# Side-chain swaps in an antibody Fv directed at a Shewanella DUF5666 protein

The target was a DUF5666 domain-containing protein from an unclassified Shewanella, possibly represented here by a single domain. Its site consisted mainly of strands and loops rich in glutamate and aspartate.

Target sequence: MKKLIKNTAIIITSSLIYLSSSAIAAEIEGVISSVDNQQQTIEIHNTKLLVDNRTRIENSRMNFSDLRPGMYVEVDYIYLNNKLVATEIDLDD

Starting Fv: VH: EVKLVESGGGLVKPGGSLKLSCTASGIFISLITMSWVRQIPEKRLEWVASISGSGSTSYPDSVKGRFTISRDNVRNILYLQMSSLRSEDTALYYCARRGRRGYWGQGTLVTVSS VL: DIVMTQAAFSNPVTLGTSASISCRSTKSVLSSNGIYFLYWYLQKPGQSPQLLIYQLSNRASGVPDRFSSSGSGTDFTLRISRVEAEDVGVYYCAQTDDGRWTFGGGTKLEIK

Structure prediction before any mutation:
């Protein structure tokens, strides 16, 4: 699987803004298979994604502690510091 | 900007086969659920196939066993292989992603006629 | 199997007034996670369908706030306040479940 990350994310101001110049959108969609509370990661299709305190979950209505295995989610992510980082997580069908 | 562009439609005789392609740009389709939806001109929409991010496929009874959805994750292309075509399969075939983050192509016309 | 039912035509409306489009399902669209898997699409003449409403009542990006949707159980209503000429087209309700889609038959909005 080729992971395409074209640009370094740059965070500016009190609203966290990830800047990219022309990236193809990186998304993963599926059922959460595991949640690691110590590492703050979720796993979808054998892919681990970091959920940090800047990740928007259901438009900031939920927190990491609300995420559970069995939930179907749509996740935007970036590659940052050799890790996949979720930038937005939305619950779906 | 996300674009989905279908191709491969045309005229085919009943019992024949045809393979549709959907070239995606602006989004990787490898890890998301993608679908084919068809429409008889100025009539209802009908879902005909989906493939999940994990590769699981699903179909309605009307096409199960005759249609196969697949994708090429390197080229970012979604496929619909159609076989044993019938006159009722005549429709405009859309490549689509469902729901909140969804997009639709412009469709490719399949005509099944003697 | 879920069936989604719509009338084929709305009552014709005068520009600037409100329209309502109804949809009924044979089964509940509420998931075990508390999410309504009900969607509204608009197909304008000569165009592909476009998403208006997701998960019962949320407007898709770029959809004006004169579009709203509500409902519960198996009965759903799309409301369009201040109807404009560009709102002409066919409105489809849809349900999704585990990658499967079920569409209503579509309701054509007509202007007087």
């Amino acid at each position: 699987m080729k992971k395409l990350i074209k640009n370094t994310a740059i965070i500016i101001t009190s609203s966290l803004i990830y800047l990219s110049s022309s990236a193809i959108a990186a998304e993963i969609e599926g059922v959460i298979s595991s949640v690691d509370n110590q590492q703050q990661t979720i796993e979808i299709h054998n892919t681990k994604l970091l959920v940090d305190n800047r990740t928007r979950i259901e438009n900031s209505r939920m927190n990491f502690s609300d995420l559970r295995p069995g939930m179907y989610v749509e996740v935007d992510y970036i590659y940052l510091n050799n890790k996949l980082v979720a930038t937005e997580i939305d619950l779906d069908d | 900007e996300v674009k989905l562009v279908e191709s491969g439609g045309g005229l085919v005789k009943p019992g024949g086969s045809l393979k549709l392609s959907c070239t995606a740009s602006g989004i990787f389709i490898s890890l998301i659920t993608m679908s084919w939806v068809r429409q008889i001109p100025e009539k209802r929409l009908e879902w005909v196939a989906s493939i999940s991010g994990s590769g699981s496929t699903s179909y309605p009874d009307s096409v199960k066993g005759r249609f196969t959805i697949s994708r090429d994750n390197v080229r970012n292309i979604l496929y619909l292989q159609m076989s044993s075509l019938r006159s009722e399969d005549t429709a405009l075939y859309y490549c689509a992603r469902r729901g909140r983050r969804g997009y639709w192509g412009q469709g490719t016309l399949v005509t099944v006629s003697s | 199997d879920i069936v989604m039912t719509q009338a084929a035509f709305s009552n014709p409306v005068t520009l600037g007034t409100s329209a309502s489009i109804s949809c009924r399902s044979t089964k509940s669209v509420l998931s075990s996670n508390g999410i309504y898997f009900l969607y509204w699409y608009l197909q304008k003449p000569g165009q592909s369908p476009q998403l208006l409403i997701y998960q019962l009542s949320n407007r898709a990006s770029g959809v004006p706030d004169r579009f709203s949707s509500s409902g519960s159980g198996t009965d759903f209503t799309l409301r369009i306040s201040r109807v404009e000429a560009e709102d002409v087209g066919v409105y489809y309700c849809a349900q999704t479940d585990d990658g499967r889609w079920t569409f209503g038959g579509g309701t054509k909005l007509e202007i007087k």

All structures were modelled, and effects on binding were judged by a computed score rather than measured. Numbering is sequential along each chain; binder residues carry the prefix VH or VL, and unprefixed residues belong to the target.

In the starting model, VH Leu31 paired backbone to backbone with target Glu29, VH Arg97, Arg98, Arg100 and Arg101 formed salt bridges, and VL met the target's tail, Leu91 to Asp93. Each round was built on, and compared with, the best design so far, termed the baseline.

## Round 1: VH Leu31Tyr, Gly53Arg and Ser54Gly

These swaps brought a large predicted loss. VH Leu31 had rested against target Ile28, while VH Gly53 and Ser54 had grazed His45. The variant could not be placed reliably, so its contacts offered no explanation.

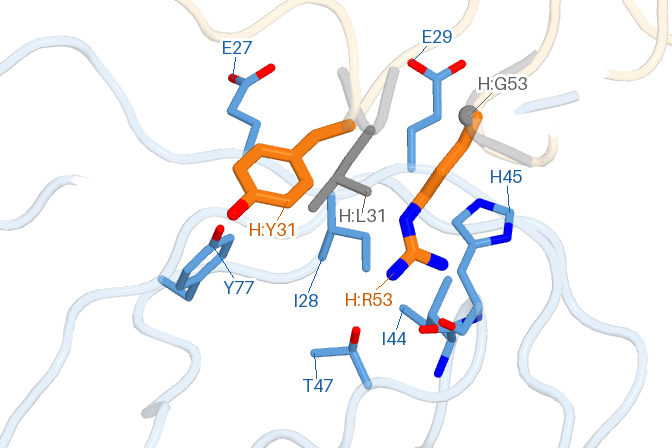
VH Leu31Tyr and Gly53Arg laid onto the earlier pose near target Ile28, Glu29 and His45, with old side chains gray, new ones orange and target residues blue. In every panel, a dashed line is a polar contact in that particular model; the discussion ignores those that don't recur across predictions.

## Round 2: VH Thr33Phe and Arg101Ser

The variant was far inferior by the score. VH Thr33 had hydrogen-bonded to target Glu29 and Tyr72, and VH Arg101 had formed salt bridges with Glu27, Glu74, Asp76 and Asp90. No dependable pose emerged; added bulk or lost charge could have been responsible.

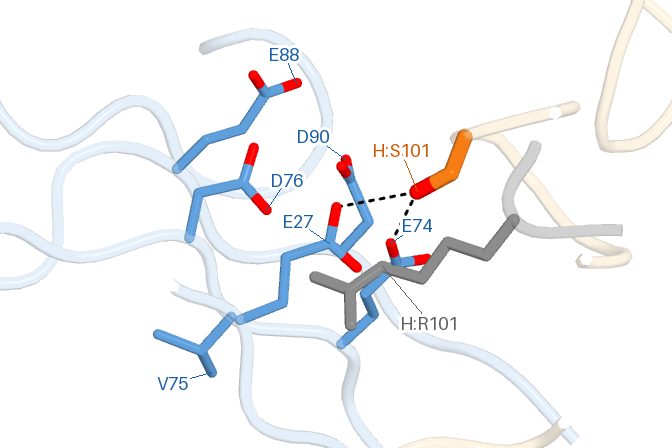
VH Arg101Ser with target Glu27, Glu74, Asp76 and Asp90.

## Round 3: VL Thr96Asp

This single swap was predicted to be very harmful. VL Thr96 had hydrogen-bonded to target Asp93. The new pose was uncertain, but replacing a hydroxyl with a carboxylate beside that acid probably introduced repulsion.

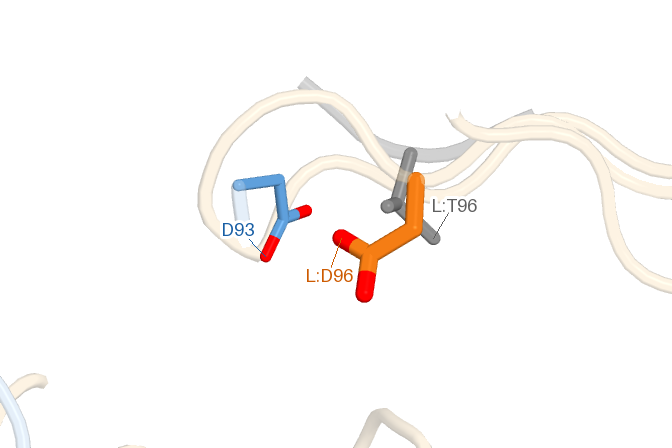
VL Thr96Asp laid onto the earlier pose beside target Asp93.

## Round 4: VH Arg100Leu

The swap was predicted to be harmless, but brought no gain and was not kept. A salt bridge to target Asp90 gave way to a hydrogen bond from the leucine backbone to Asp92. VH Arg98 lost bonds to Glu29 and Tyr72, while new VL packing against target Met71 and Asp92 may have compensated.

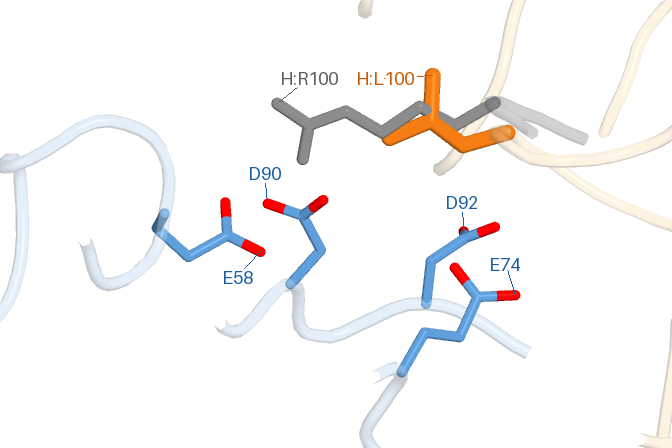
VH Arg100Leu with target Asp90 and Asp92.

## Round 5: VH Phe28Gly, VH Ser54Arg and VL Asp98Ser

The combination underperformed severely in silico. The original residues had only brushed the target: VH Phe28 at Ile24 and Ala25, VH Ser54 at His45, and VL Asp98 at Asp93. Such light contacts did not explain the loss, and the variant's placement was unresolved.

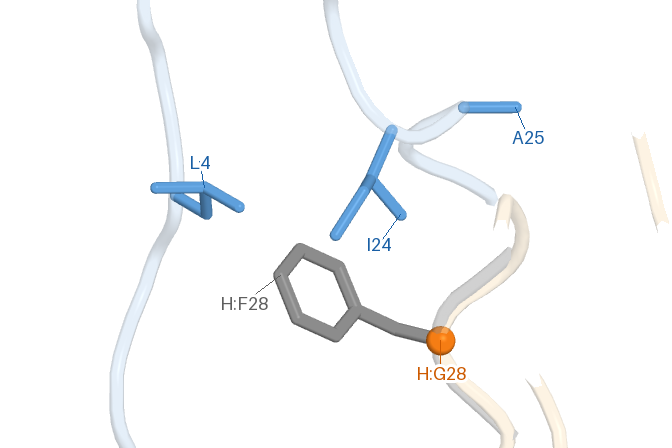
VH Phe28Gly laid onto the earlier pose near target Ile24 and Ala25.

## Round 6: VH Arg101Tyr

The variant was level with the baseline by the score and was set aside. Tyrosine gave up the arginine's salt bridges but still lay against target Glu27 and hydrogen-bonded to Asp76. The pose shifted and VH Arg100 paired with Glu74 and Asp76, suggesting that a neighbour could cover for the missing charge.

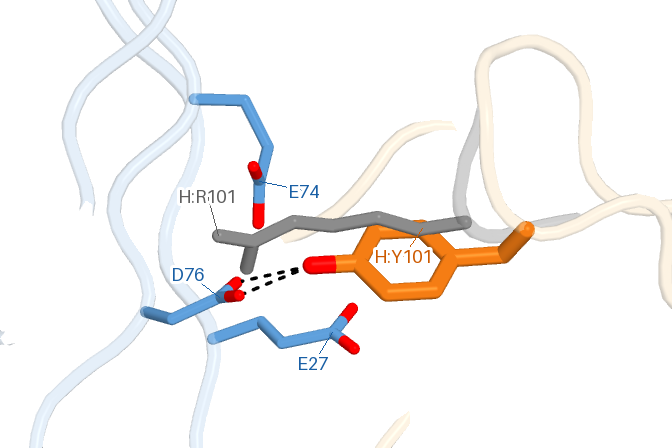
VH Arg101Tyr with target Glu27, Glu74 and Asp76, the old binder laid onto the new pose.

## Round 7: VH Leu31Glu and Arg101Ala

This pair gave a predicted loss. No trustworthy pose was obtained, but glutamate plausibly suited the hydrophobic contact with target Ile28 poorly, and alanine could not bond to the acids that VH Arg101 had engaged.

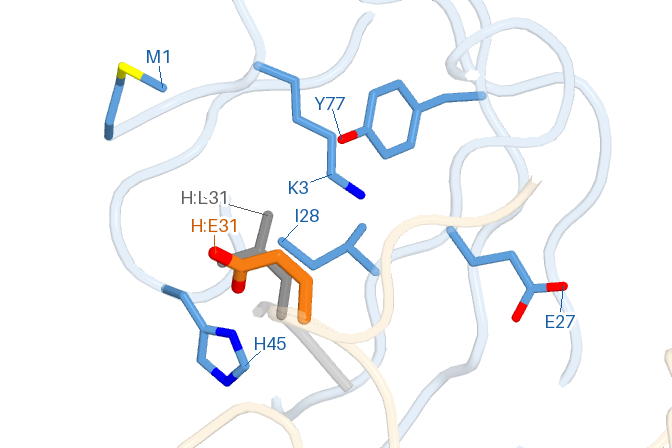
VH Leu31Glu with target Glu27, Ile28 and His45.

## Round 8: VH Arg98Gly, Arg100Lys and Arg101Trp

Together these swaps were predicted to be strongly harmful. All the replaced arginines had formed salt bridges, VH Arg98 with target Glu29 and Asp93. Reduced positive charge opposite an acidic surface was a plausible cause, although the complex could not be modelled with confidence.

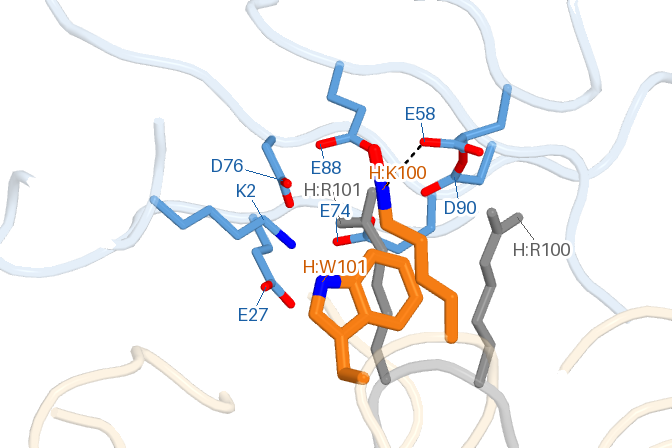
VH Arg101Trp and Arg100Lys with target Glu27, Glu74, Asp76 and Asp90.

## Round 9: VH Ile32His and Gly53Asp

The variant was inferior by the score. VH Ile32 had packed against target Glu27 and Glu29, and VH Gly53 had scarcely reached His45. Without a reliable pose, disturbed packing and added negative charge both remained possible causes.

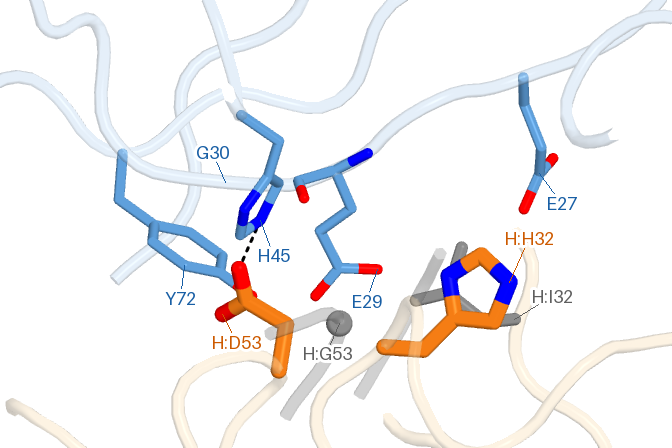
VH Ile32His and Gly53Asp with target Glu27, Glu29 and His45.

## Round 10: VH Arg101Asn and VL Phe37Tyr

This pair outperformed the starting design in silico and became the baseline. In a shifted pose, VH Asn101 hydrogen-bonded to target Glu27 and Asp76, while VH Arg100 gained a salt bridge to Glu74. VL Tyr37 kept the ring's packing against Asp92 and Asp93, extended it to Leu91, and added hydrogen bonds to the backbone of Leu91 and Asp92, presumably through its hydroxyl. Neither swap was tested alone, so the credit could not be divided.

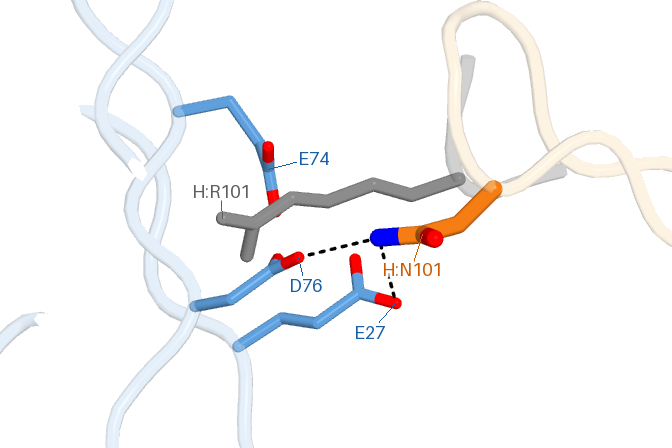
VH Arg101Asn with target Glu27, Glu74 and Asp76, the old binder laid onto the new pose.

## Round 11: VL Asn58Asp

The swap was predicted to be helpful and was carried forward. Asparagine had made only glancing contact with target Asn59 and Arg61, whereas aspartate hydrogen-bonded to the former and formed a salt bridge with the latter. Unlike the aspartate of round 3, it faced a positive residue, which probably explained the opposite result.

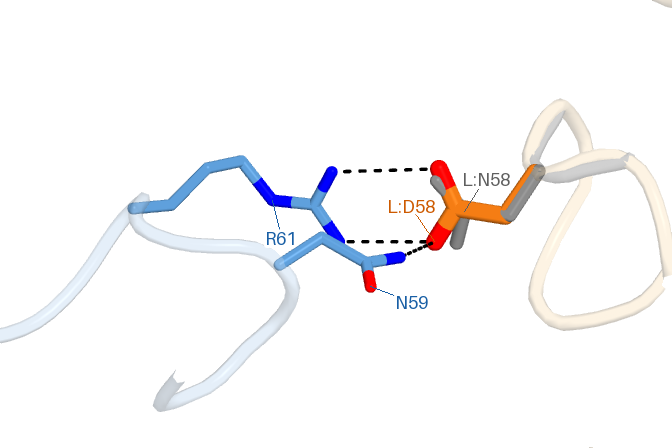
VL Asn58Asp with target Asn59 and Arg61, the old binder laid onto the new pose.

## Round 12: VH Ile27Phe and VL Gly99Asn

A large predicted loss followed these swaps. VH Ile27 had lightly touched target Ile24, Ala25 and Glu27, and the VL Gly99 backbone had hydrogen-bonded to Asp93. Either larger side chain might have crowded its surroundings, but the pose was too uncertain to tell.

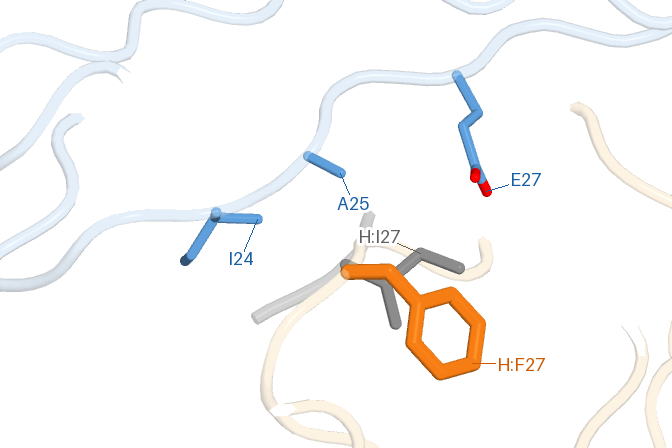
VH Ile27Phe with target Ile24, Ala25 and Glu27.

## Round 13: VH Leu31Phe

This swap was neutral in silico, and the baseline stood. Like leucine, phenylalanine lay against target Ile28 and His45 and kept the backbone pairing with Glu29, so either hydrophobic residue appeared to serve.

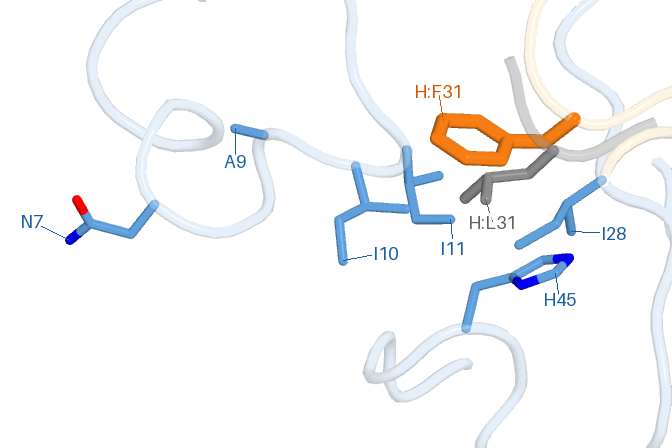
VH Leu31Phe with target Ile28 and His45.

## Round 14: VH Leu31Phe, Ile32Leu and Ser54Tyr

The variant was superior by the score, and all three swaps entered the baseline. Where serine had only skimmed target His45, VH Tyr54 covered Gly30, Val31 and His45 and hydrogen-bonded to the backbone of target Val31. VH Leu32 kept the packing against Glu27 and Ile28 but not Glu29, and VH Thr33 regained a bond to Tyr72 lost in round 10. Because VH Leu31Phe alone had been neutral, the tyrosine's new contacts offered the likeliest explanation, although its effect was not isolated.

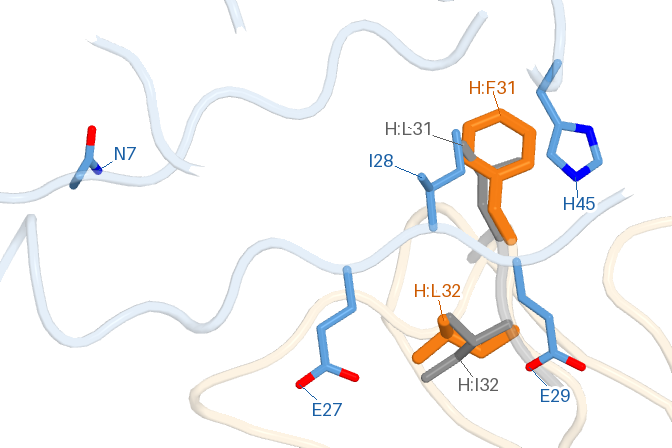
VH Leu31Phe and Ile32Leu with target Glu27, Ile28, Glu29 and His45.

## Round 15: VH Thr33Gly, VL Asp58Asn and VL Asp97His

These swaps were predicted to be harmful. VH Gly33 kept the backbone bond to target Glu29 but lost the side-chain bonds to Glu29 and Tyr72. VL Asn58 reduced the Arg61 salt bridge to a hydrogen bond, reversing round 11's swap and probably contributing to the loss. VL His97, like the aspartate before it, hardly met Asp93.

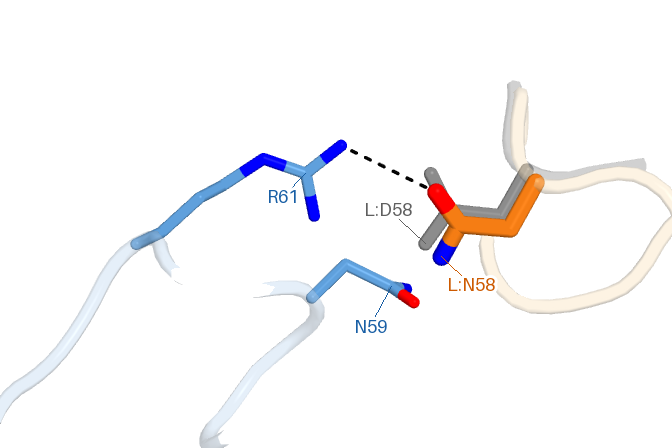
VL Asp58Asn with target Asn59 and Arg61.

## Round 16: VH Thr33Val, VH Tyr54Asn and VL Asp97Ser

The variant greatly underperformed the baseline in silico. VH Val33 packed against target Glu29 and kept its backbone bond, but lacked the hydroxyl that had engaged Glu29 and Tyr72. VH Asn54 retained only a faint touch on His45, and VL Ser97 stayed peripheral. The contacts thus pointed towards the VH swaps without separating them.

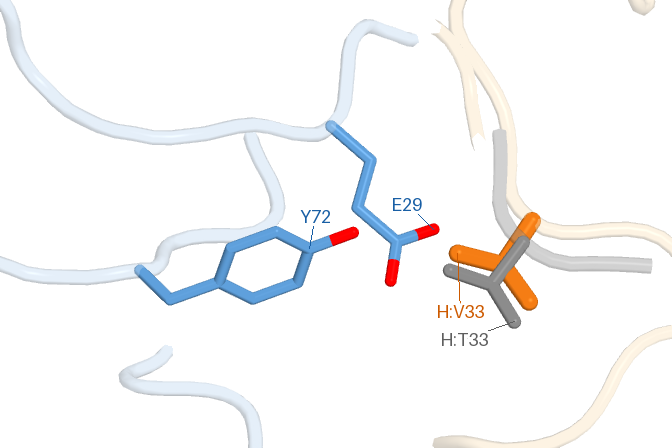
VH Thr33Val with target Glu29 and Tyr72.

## Round 17: VH Tyr54Leu and VL Ile35Val

This pair was far inferior by the score. VL Val35 still rested on target Leu91, whereas VH Leu54 held His45 but lost Gly30 and Val31, and nearby VH contacts with target Glu27, Ile28 and Tyr72 lapsed. Hydrophobicity alone seemed a poor substitute for tyrosine's ring and hydroxyl.

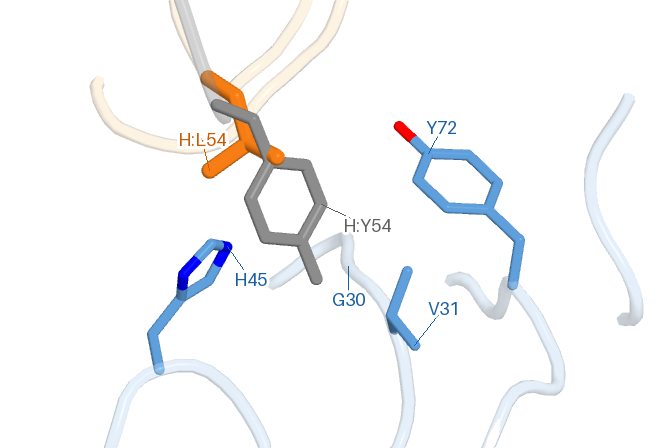
VH Tyr54Leu with target Gly30, Val31 and His45.

## Round 18: VH Asn101Ser, VL Tyr39Phe and VL Asp58Ser

The result was a predicted loss. VH Asn101 had by then hydrogen-bonded to target Glu27, Glu74 and Asp76, but the shorter serine reached only Glu27. VL Ser58 kept the bond to Asn59 without the Arg61 salt bridge, and VL Phe39 lost a marginal contact with Asp93. Any of these changes could have contributed.

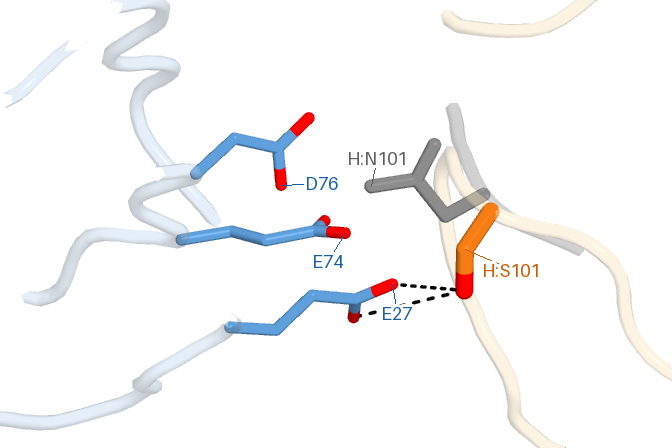
VH Asn101Ser with target Glu27, Glu74 and Asp76.

## The final design and the target's preferences

The round 14 design was the best overall, far superior to the start by the score and with a confidently predicted interface. It carried VH Leu31Phe, Ile32Leu, Ser54Tyr and Arg101Asn, together with VL Phe37Tyr and Asn58Asp.

Final Fv: VH: EVKLVESGGGLVKPGGSLKLSCTASGIFISFLTMSWVRQIPEKRLEWVASISGYGSTSYPDSVKGRFTISRDNVRNILYLQMSSLRSEDTALYYCARRGRNGYWGQGTLVTVSS VL: DIVMTQAAFSNPVTLGTSASISCRSTKSVLSSNGIYYLYWYLQKPGQSPQLLIYQLSDRASGVPDRFSSSGSGTDFTLRISRVEAEDVGVYYCAQTDDGRWTFGGGTKLEIK

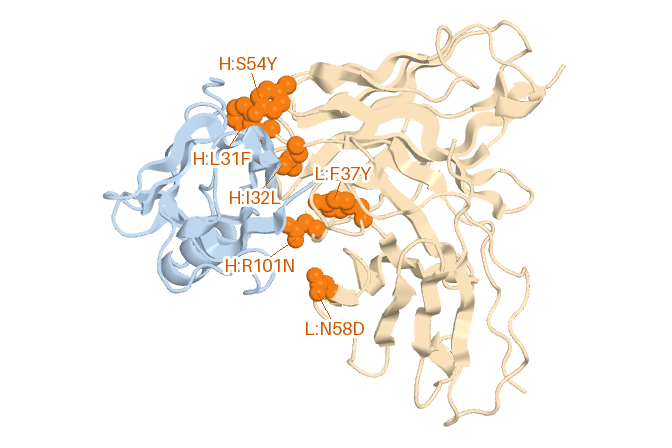
The final complex, with the target pale blue, the binder pale orange and side chains differing from the start as orange spheres.

The predictions favored a positively charged centre, with VH Arg97, Arg98 and Arg100 facing the target's acids, while neutral, hydrogen-bonding asparagine sufficed at VH 101. Along the target strand from Glu27 to Val31, they favored hydrophobic residues at VH 31 and 32, threonine's hydroxyl at VH 33 and tyrosine at VH 54. The target's tail was best accommodated by VL Ile35, Tyr37, Thr96 and Gly99, and target Arg61 by aspartate at VL 58.

The predictions disfavored an acid at VL 96, beside target Asp93. Less certainly, since these swaps came in combinations, they also disfavored replacing several central arginines at once, adding acids at VH 31 or 53, and giving up VH Thr33 or VH Tyr54. Even on this acidic target, the preferred charge at each position appeared to depend on the residue it faced.